The target is prophage pi2 protein 38 from Clostridia, or possibly one domain of it: MTQPEFYNLIQSAGYPVVYHSFKASEEDPTKPPYIIYLITGSNNIGADNKVKVKINKYRVELYTSKKDLEAEQSLENVFDNASIFYDKVEVYIDTESMLQIIYEVEI

The starting binder is a nanobody, numbered sequentially along its chain: QVQLVESGGGLVQVGGSLRLSCVVSGSDFSTSYVGWYRQAPGKRREMVADIFSNGKINYAGSVKGRFTISRDNAKKTSYLQMNNVKPEDTGVYYCRLLYLESYWGQGTQVTVSS

Backbone model:
């Protein structure tokens, strides 16, 4: 799935989505819940010394000010409805007083 | 190159109305998030209203029921209708686009006078 297609998909969760290539520690006014994503690589399927299926690795990070099951479910419904497999990890960020939910997706 | 141009700012009396416009070029507007933000003197920039590509809309509590955000995808334009304006609505209003990346306009000044 191309980056524009993936952006449009995850945006449908109904929270702001920002690509993590230009996220400085500037005063960004975006408040949780919000989603940050990036491409972390590829896992293409090859045959005959050629790429046959292009598969991107996406890291999707959901940020919330506290445990927010509604926000998590909204994003996970987007993945589930698109039949996208994901792995999930939860991290608490002490310095920001926020939860970070990390989704690893290959599509 | 993505460009956002706000217009429609100016002087408005308390209780009056004003309509802001944000014209976007150089992007796929129809699949983008659009937000209106404002910055009062000495304060941080804050979200006023936003509208997602699927039509979901959010408002800051301070403007709910007074302001209306809309979008016209054919014209690549977002509107912020400001009704029953208050002195605390004074500030620079910025249009923001989220599509692959985050983009900001240069802002338009709104001054509410008594």
């Amino acid at each position: 799935m191309t980056q524009p297609e993936f952006y449009n998909l995850i945006q449908s969760a109904g929270y702001p989505v920002v690509y993590h290539s230009f996220k400085a520690s500037e005063e960004d006014p975006t408040k949780p819940p919000y989603i940050i994503y990036l491409i972390t690589g590829s896992n293409n399927i090859g045959a005959d010394n050629k790429v046959k299926v292009k598969i991107n690795k996406y890291r999707v990070e959901l940020y919330t000010s506290k445990k927010d099951l509604e926000a998590e479910q909204s994003l996970e419904n987007v993945f589930d409805n698109a039949s996208i497999f994901y792995d999930k990890v939860e991290v608490y960020i002490d310095t920001e007083s926020m939860l970070q939910i990390i989704y690893e997706v290959e599509i | 190159q993505v460009q956002l141009v706000e217009s429609g700012g100016g002087l408005v009396q308390v209780g009056g109305s004003l309509r802001l416009s944000c014209v976007v070029s150089g992007s796929d507007f129809s699949t983008s998030y659009v937000g209106w933000y404002r910055q009062a003197p000495g304060k941080r920039r804050e979200m006023v209203a936003d509208i997602f590509s699927n039509g979901k809309i959010n408002y800051a509590g301070s403007v709910k029921g007074r302001f209306t955000i809309s979008r016209d995808n054919a014209k690549k334009t977002s509107y912020l209708q400001m009704n029953n304006v208050k002195p605390e609505d004074t500030g620079v209003y910025y249009c923001r686009l989220l599509y692959l990346e985050s983009y900001w306009g240069q802002g338009t000044q709104v001054t509410v006078s008594s």

The site spans a target helix bearing Pro4, Tyr7, Asn8 and Gln11, a turn from Gly14 to Pro16, the following strand, and a loop containing Asp28, Pro29 and Thr30. All structures and effects here come from computer prediction, and real binding may differ. Each candidate is built from, and compared with, the best design so far, which we call the parent sequence.

We begin in the binder's CDR1 with tyrosine 33 to asparagine, which scores below the parent sequence. The tyrosine rests on the target's Pro16, whereas asparagine only grazes it, and binder Ser53 loses its hydrogen bond to target Gln11. A small polar group is probably a poor partner for a proline ring.

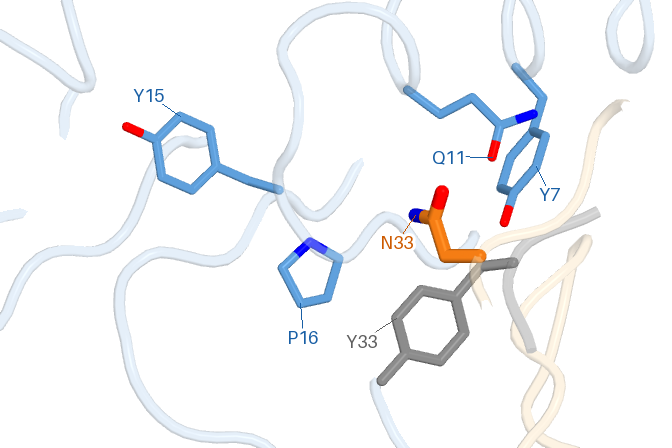
Tyrosine 33 to asparagine near target Gln11, Tyr15 and Pro16, with the old side chain gray, the new one orange and target residues blue. Dashes in these pictures mark polar contacts in a single prediction; the description keeps to bonds found in a majority of the models.

The next candidate combines threonine 31 to leucine, tyrosine 33 to phenylalanine, phenylalanine 52 to leucine and tyrosine 99 to aspartate. It is far less likely to bind, by the model. The original residues cover the target's Tyr7, Asn8 and turn, but the candidate has no reliable placement, so we cannot single out a cause.

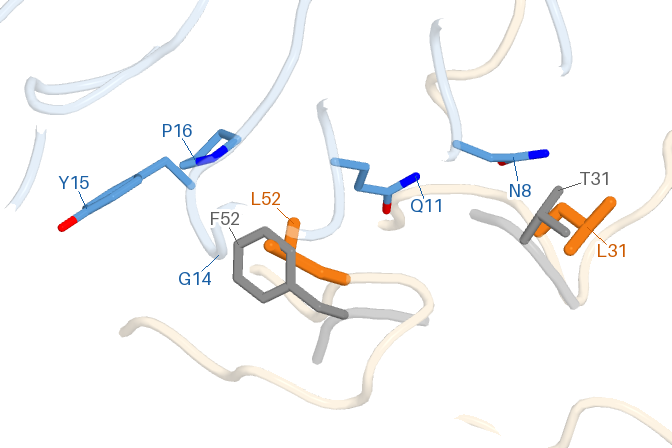
Threonine 31 to leucine and phenylalanine 52 to leucine, with target Asn8, Gln11 and Gly14 to Pro16.

Threonine 31 to asparagine, on its own, is predicted to improve binding. The residue keeps its backbone hydrogen bond to target Gln11 but stops leaning on Asn8. An amide may suit this polar stretch of helix, though no new contact explains the gain. Asn31 enters the parent sequence.

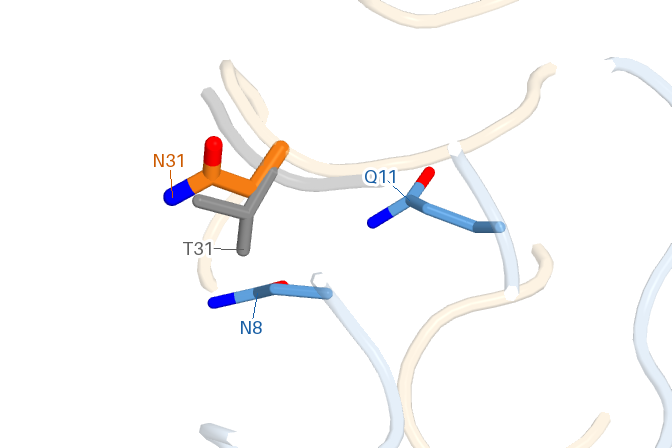
Threonine 31 to asparagine beside target Asn8 and Gln11.

Now asparagine 31 to threonine comes with three CDR3 changes: leucine 100 to isoleucine, glutamate 101 to tyrosine and serine 102 to phenylalanine. The modelled interface deteriorates sharply. The new rings reach the target's Tyr19, Val18 and Phe22, and Ile100 still lies along the helix, while binder Leu98 leaves Val18. The added contacts do not account for such a drop.

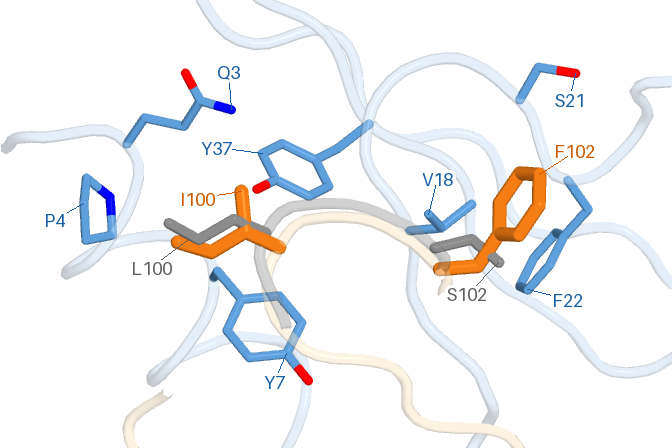
Leucine 100 to isoleucine and serine 102 to phenylalanine, with target Pro4, Tyr7, Val18 and Phe22.

Tyrosine 99 to arginine, also in CDR3, scores far below the parent sequence. Arginine still lies against target Tyr7 and adds a hydrogen bond to Asn8, but the backbone of binder Leu100 loses its bond to target Tyr37. A flexible, charged chain may be a poor substitute for ring against ring.

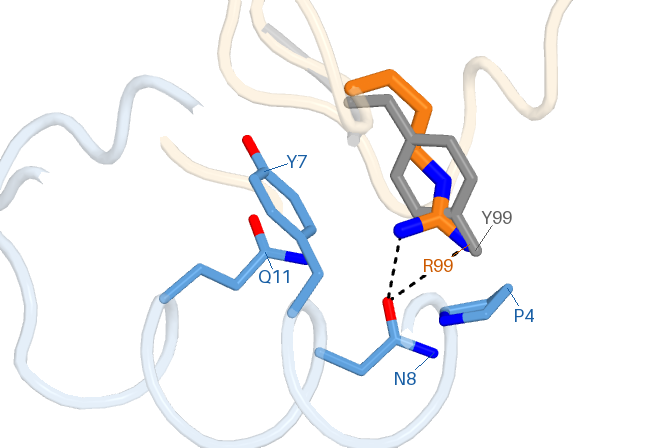
Tyrosine 99 to arginine near target Tyr7 and Asn8.

With leucine 100 to methionine, the modelled interface improves. Both side chains cover target Gln3, Pro4 and Tyr7, but the backbone now bonds to target Tyr7 and Tyr19 instead of Tyr37. Binder Tyr99 also gains a hydrogen bond to Asn8, while Asn31 loses its bond to Gln11. The unbranched methionine may let CDR3 settle more comfortably, and we carry it forward.

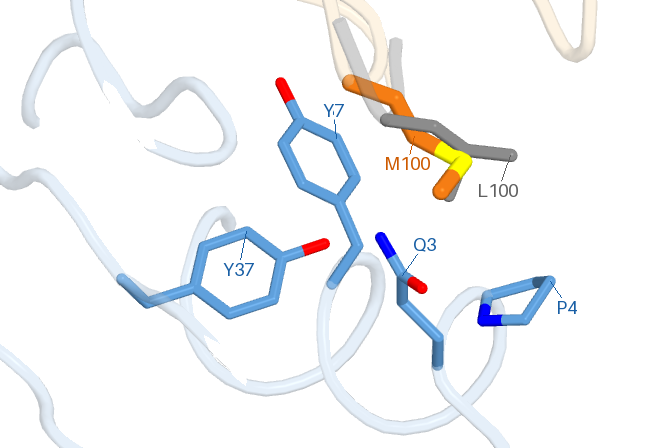
Leucine 100 to methionine beside target Gln3, Pro4, Tyr7 and Tyr37.

Taken together, asparagine 31 to tyrosine, serine 32 to lysine, tyrosine 99 to tryptophan and glutamate 101 to isoleucine are predicted to impair binding severely. Trp99 keeps the tyrosine's contacts and reaches target Pro4, which binder Met100 gives up. Tyr31 loses the asparagine's hold on target Asn8, and the other new residues hardly engage. The individual effects cannot be separated.

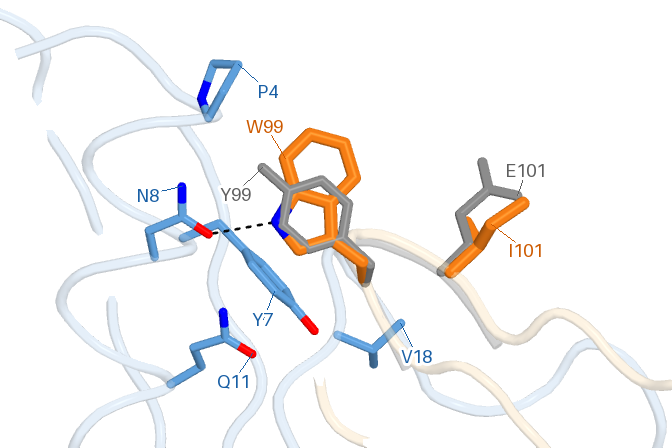
Tyrosine 99 to tryptophan and glutamate 101 to isoleucine, with target Pro4, Tyr7, Asn8 and Val18.

Next come phenylalanine 52 to tryptophan, serine 53 to tyrosine, arginine 96 to glutamate and tyrosine 99 to serine. This candidate scores far below the parent sequence, and its position on the target is uncertain. Binder Arg96 normally pairs with target Asp28, so glutamate would plausibly be repelled, but the changes also disturb residues facing the helix and turn.

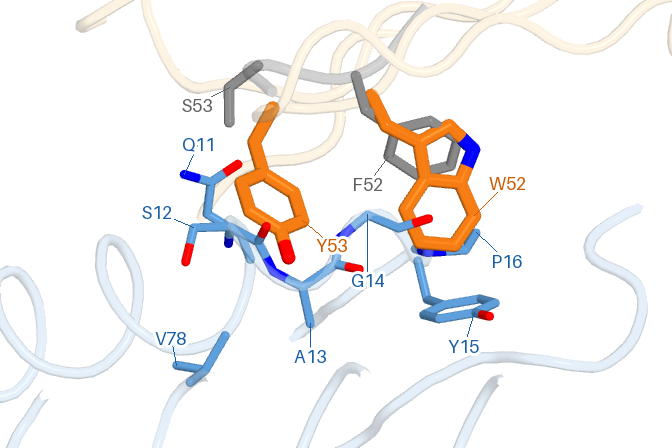
Phenylalanine 52 to tryptophan and serine 53 to tyrosine, overlaid on the parent's pose near target Gln11 to Pro16.

Leucine 98 to valine leaves the binder much less likely to bind, by the model. Leucine sits against target Pro16 and Phe22, with a backbone hydrogen bond to Tyr7. Valine makes only glancing contacts, suggesting that, with these neighbours, it is too short to fill the space.

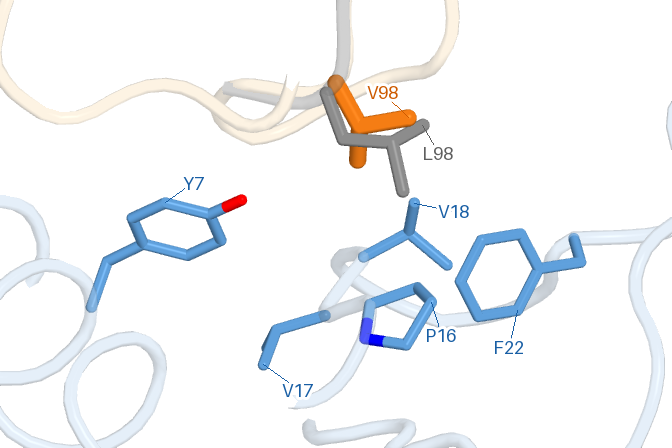
Leucine 98 to valine among target Tyr7, Pro16, Val18 and Phe22.

Asparagine 31 to threonine, now alone, is predicted to impair binding. Threonine keeps touching target Asn8 and adds a hydrogen bond to it, but binder Tyr99 loses its own bond to Asn8, and Met100 its backbone bond to Tyr7. The local gain may come at CDR3's expense.

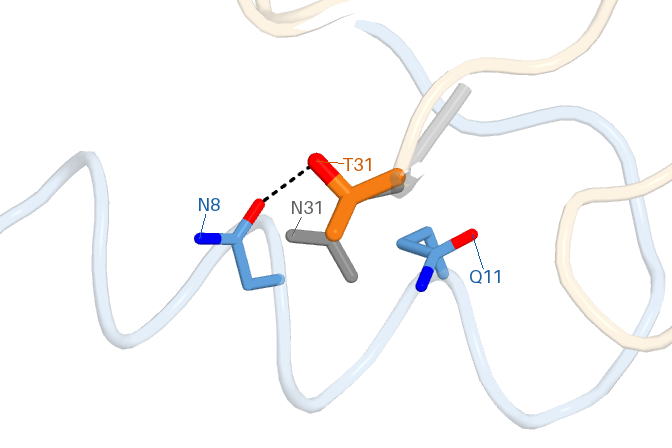
Asparagine 31 to threonine, with target Asn8 and Gln11.

Asparagine 31 to serine scores below the parent sequence. Serine trades contact with target Asn8 for a backbone bond to Gln11, and binder Tyr99 again lets go of Asn8. Neither small hydroxyl residue seems to match the amide here.

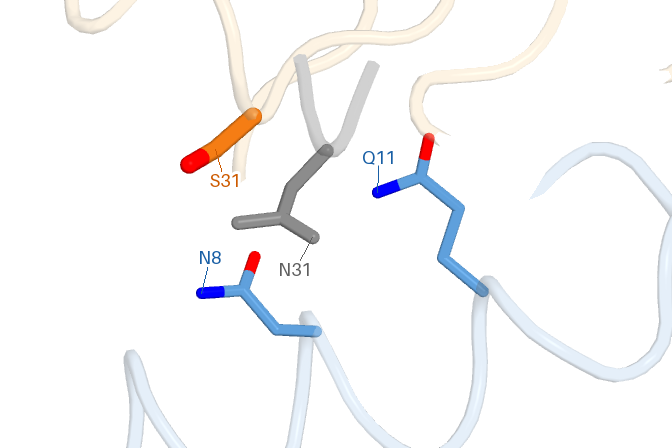
Asparagine 31 to serine, with target Asn8 and Gln11.

When we change tyrosine 99 to isoleucine, the modelled interface deteriorates greatly. Isoleucine scarcely reaches target Tyr7 and has no hydroxyl to offer Asn8, and binder Met100 loses its backbone bond to Tyr7. Hydrophobicity alone apparently cannot replace the flat, polar-tipped ring.

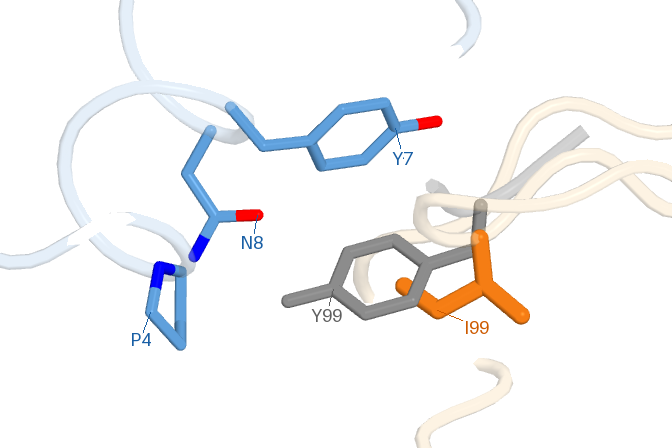
Tyrosine 99 to isoleucine near target Pro4, Tyr7 and Asn8.

In the binder's CDR1, aspartate 28 to glutamate scores about level with the parent sequence. Aspartate only brushes target Asn8, and glutamate makes no lasting contact, as we might expect at the rim of an interface. The aspartate stays.

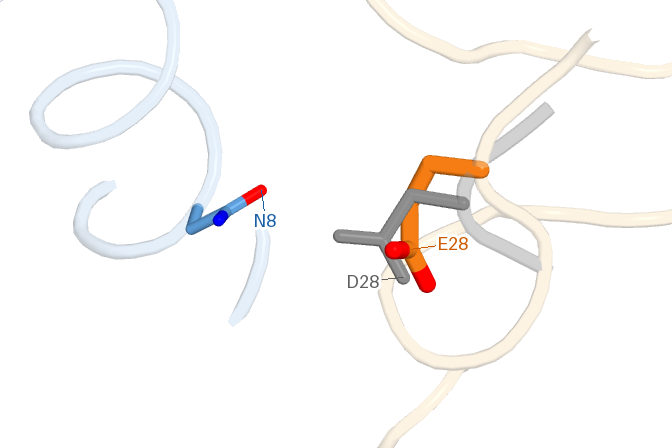
Binder aspartate 28 to glutamate near target Asn8.

Arginine 96 to tyrosine is predicted to impair binding greatly. Arginine forms a salt bridge with target Asp28 and a hydrogen bond to Thr30, and tyrosine keeps neither. Binder Leu98 gains contact with the target strand, but this seems not to compensate for the lost charge pair.

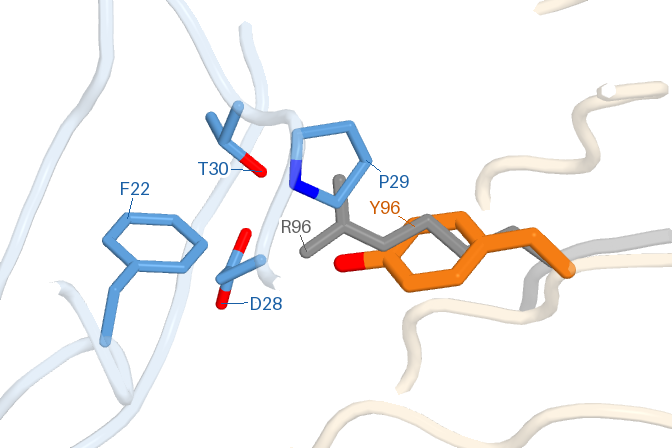
Arginine 96 to tyrosine, with target Phe22, Asp28, Pro29 and Thr30.

In CDR2, phenylalanine 52 to methionine gives a candidate less likely to bind, by the model. Methionine retains target Tyr15 and Pro16 but loses Gly14, and binder Ser53 no longer bonds to Gln11. The cost may lie in this looser seating of CDR2.

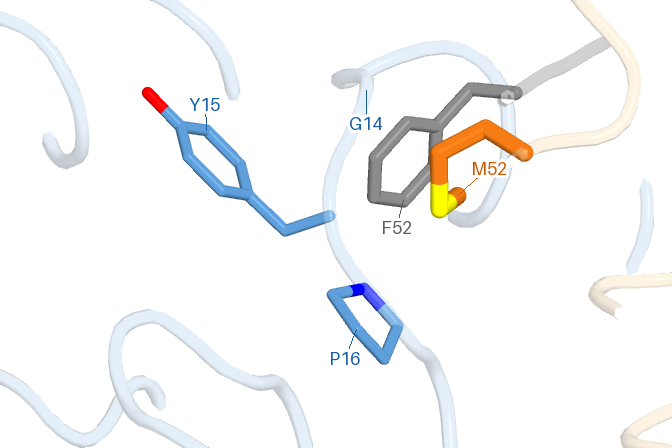
Phenylalanine 52 to methionine against target Gly14, Tyr15 and Pro16.

Tyrosine 33 to tryptophan, phenylalanine 52 to lysine, asparagine 54 to serine and leucine 98 to serine together score far below the parent sequence. No dependable binding arrangement emerges. Both hydrophobic residues that cover target Pro16, at 52 and 98, have become polar, a plausible but unisolated cause.

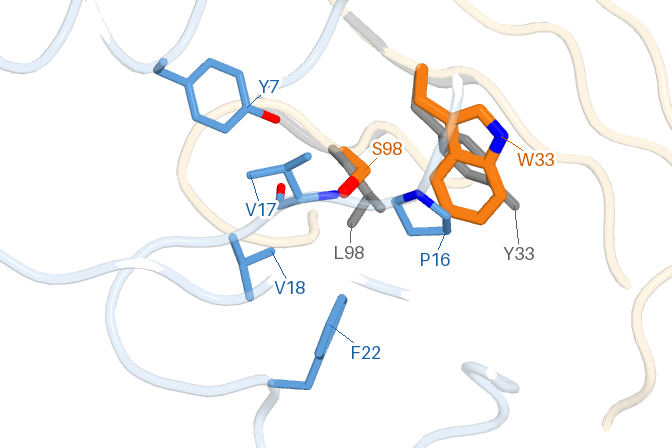
Tyrosine 33 to tryptophan and leucine 98 to serine, overlaid on the parent's pose near target Tyr7, Pro16 and Phe22.

With asparagine 54 to tyrosine, the modelled interface deteriorates. Asparagine bonds to the backbone of target Ser12, whereas tyrosine leans on Ser12 and bonds to the Gly14 backbone. Binder Tyr99 and Met100 lose hydrogen bonds to the helix, so the larger ring may nudge the whole nanobody.

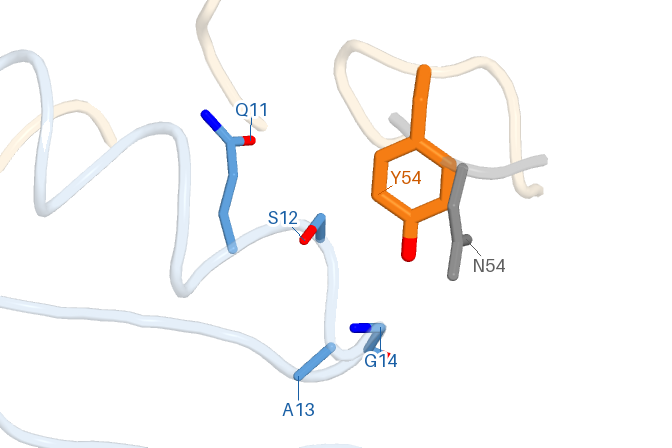
Asparagine 54 to tyrosine beside target Gln11 to Gly14.

Now take tyrosine 33 to phenylalanine, phenylalanine 52 to alanine, leucine 98 to valine and serine 102 to valine. This candidate scores above the parent sequence, and all four changes are kept. Phe33 packs against target Tyr15 and Pro16, ground that Phe52 used to cover, while Ala52 touches Gly14. Val98 rests on Pro16, and Val102 takes over the contact with Phe22. Binder Lys56 also shifts from Gly14 to Tyr15. Valine 98 is costly alone, so its neighbours probably compensate, though no single change can be credited.

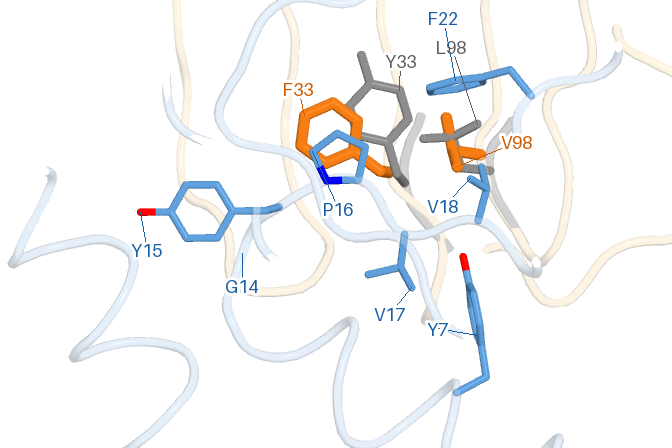
Leucine 98 to valine and tyrosine 33 to phenylalanine, with target Tyr7, Tyr15, Pro16 and Phe22.

This is the best design overall. It scores far above the start, with a confidently predicted interface, and carries Asn31, Phe33, Ala52, Val98, Met100 and Val102: QVQLVESGGGLVQVGGSLRLSCVVSGSDFSNSFVGWYRQAPGKRREMVADIASNGKINYAGSVKGRFTISRDNAKKTSYLQMNNVKPEDTGVYYCRLVYMEVYWGQGTQVTVSS

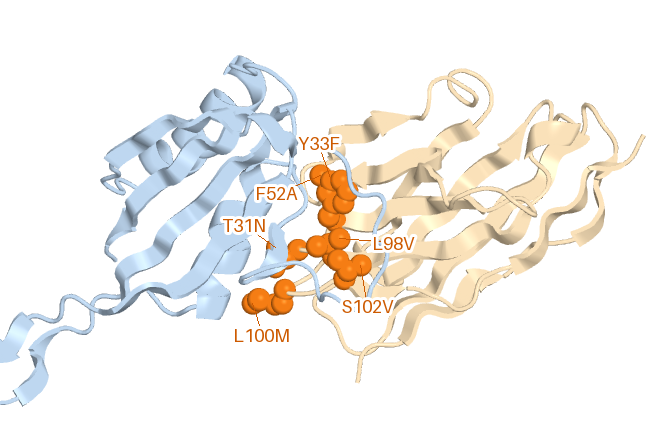
The final complex, target in pale blue and binder in pale orange, with side chains that differ from the start as orange spheres.

So what does this target want? Along its helix, the predictions favor binder Tyr99 against Tyr7 and Asn8, a flexible hydrophobic Met100 over Pro4 and Tyr7, and small polar residues, Asn31, Ser53 and Asn54, bonding to Gln11 and Ser12. At its Asp28 and Thr30 they favor the positive charge of binder Arg96, with the framework's Tyr37 and Trp104 resting on target Pro29.

Over the target's Tyr15, Pro16 and Phe22, the predictions favor hydrophobic cover, best supplied here by a ring at binder position 33 and small nonpolar residues at 52, 98 and 102, chosen as a set. They disfavor removing the charge at 96 or the ring at 99, putting a small polar residue at 33 or a bulky one at 54, and shortening 98 without adjusting its neighbours.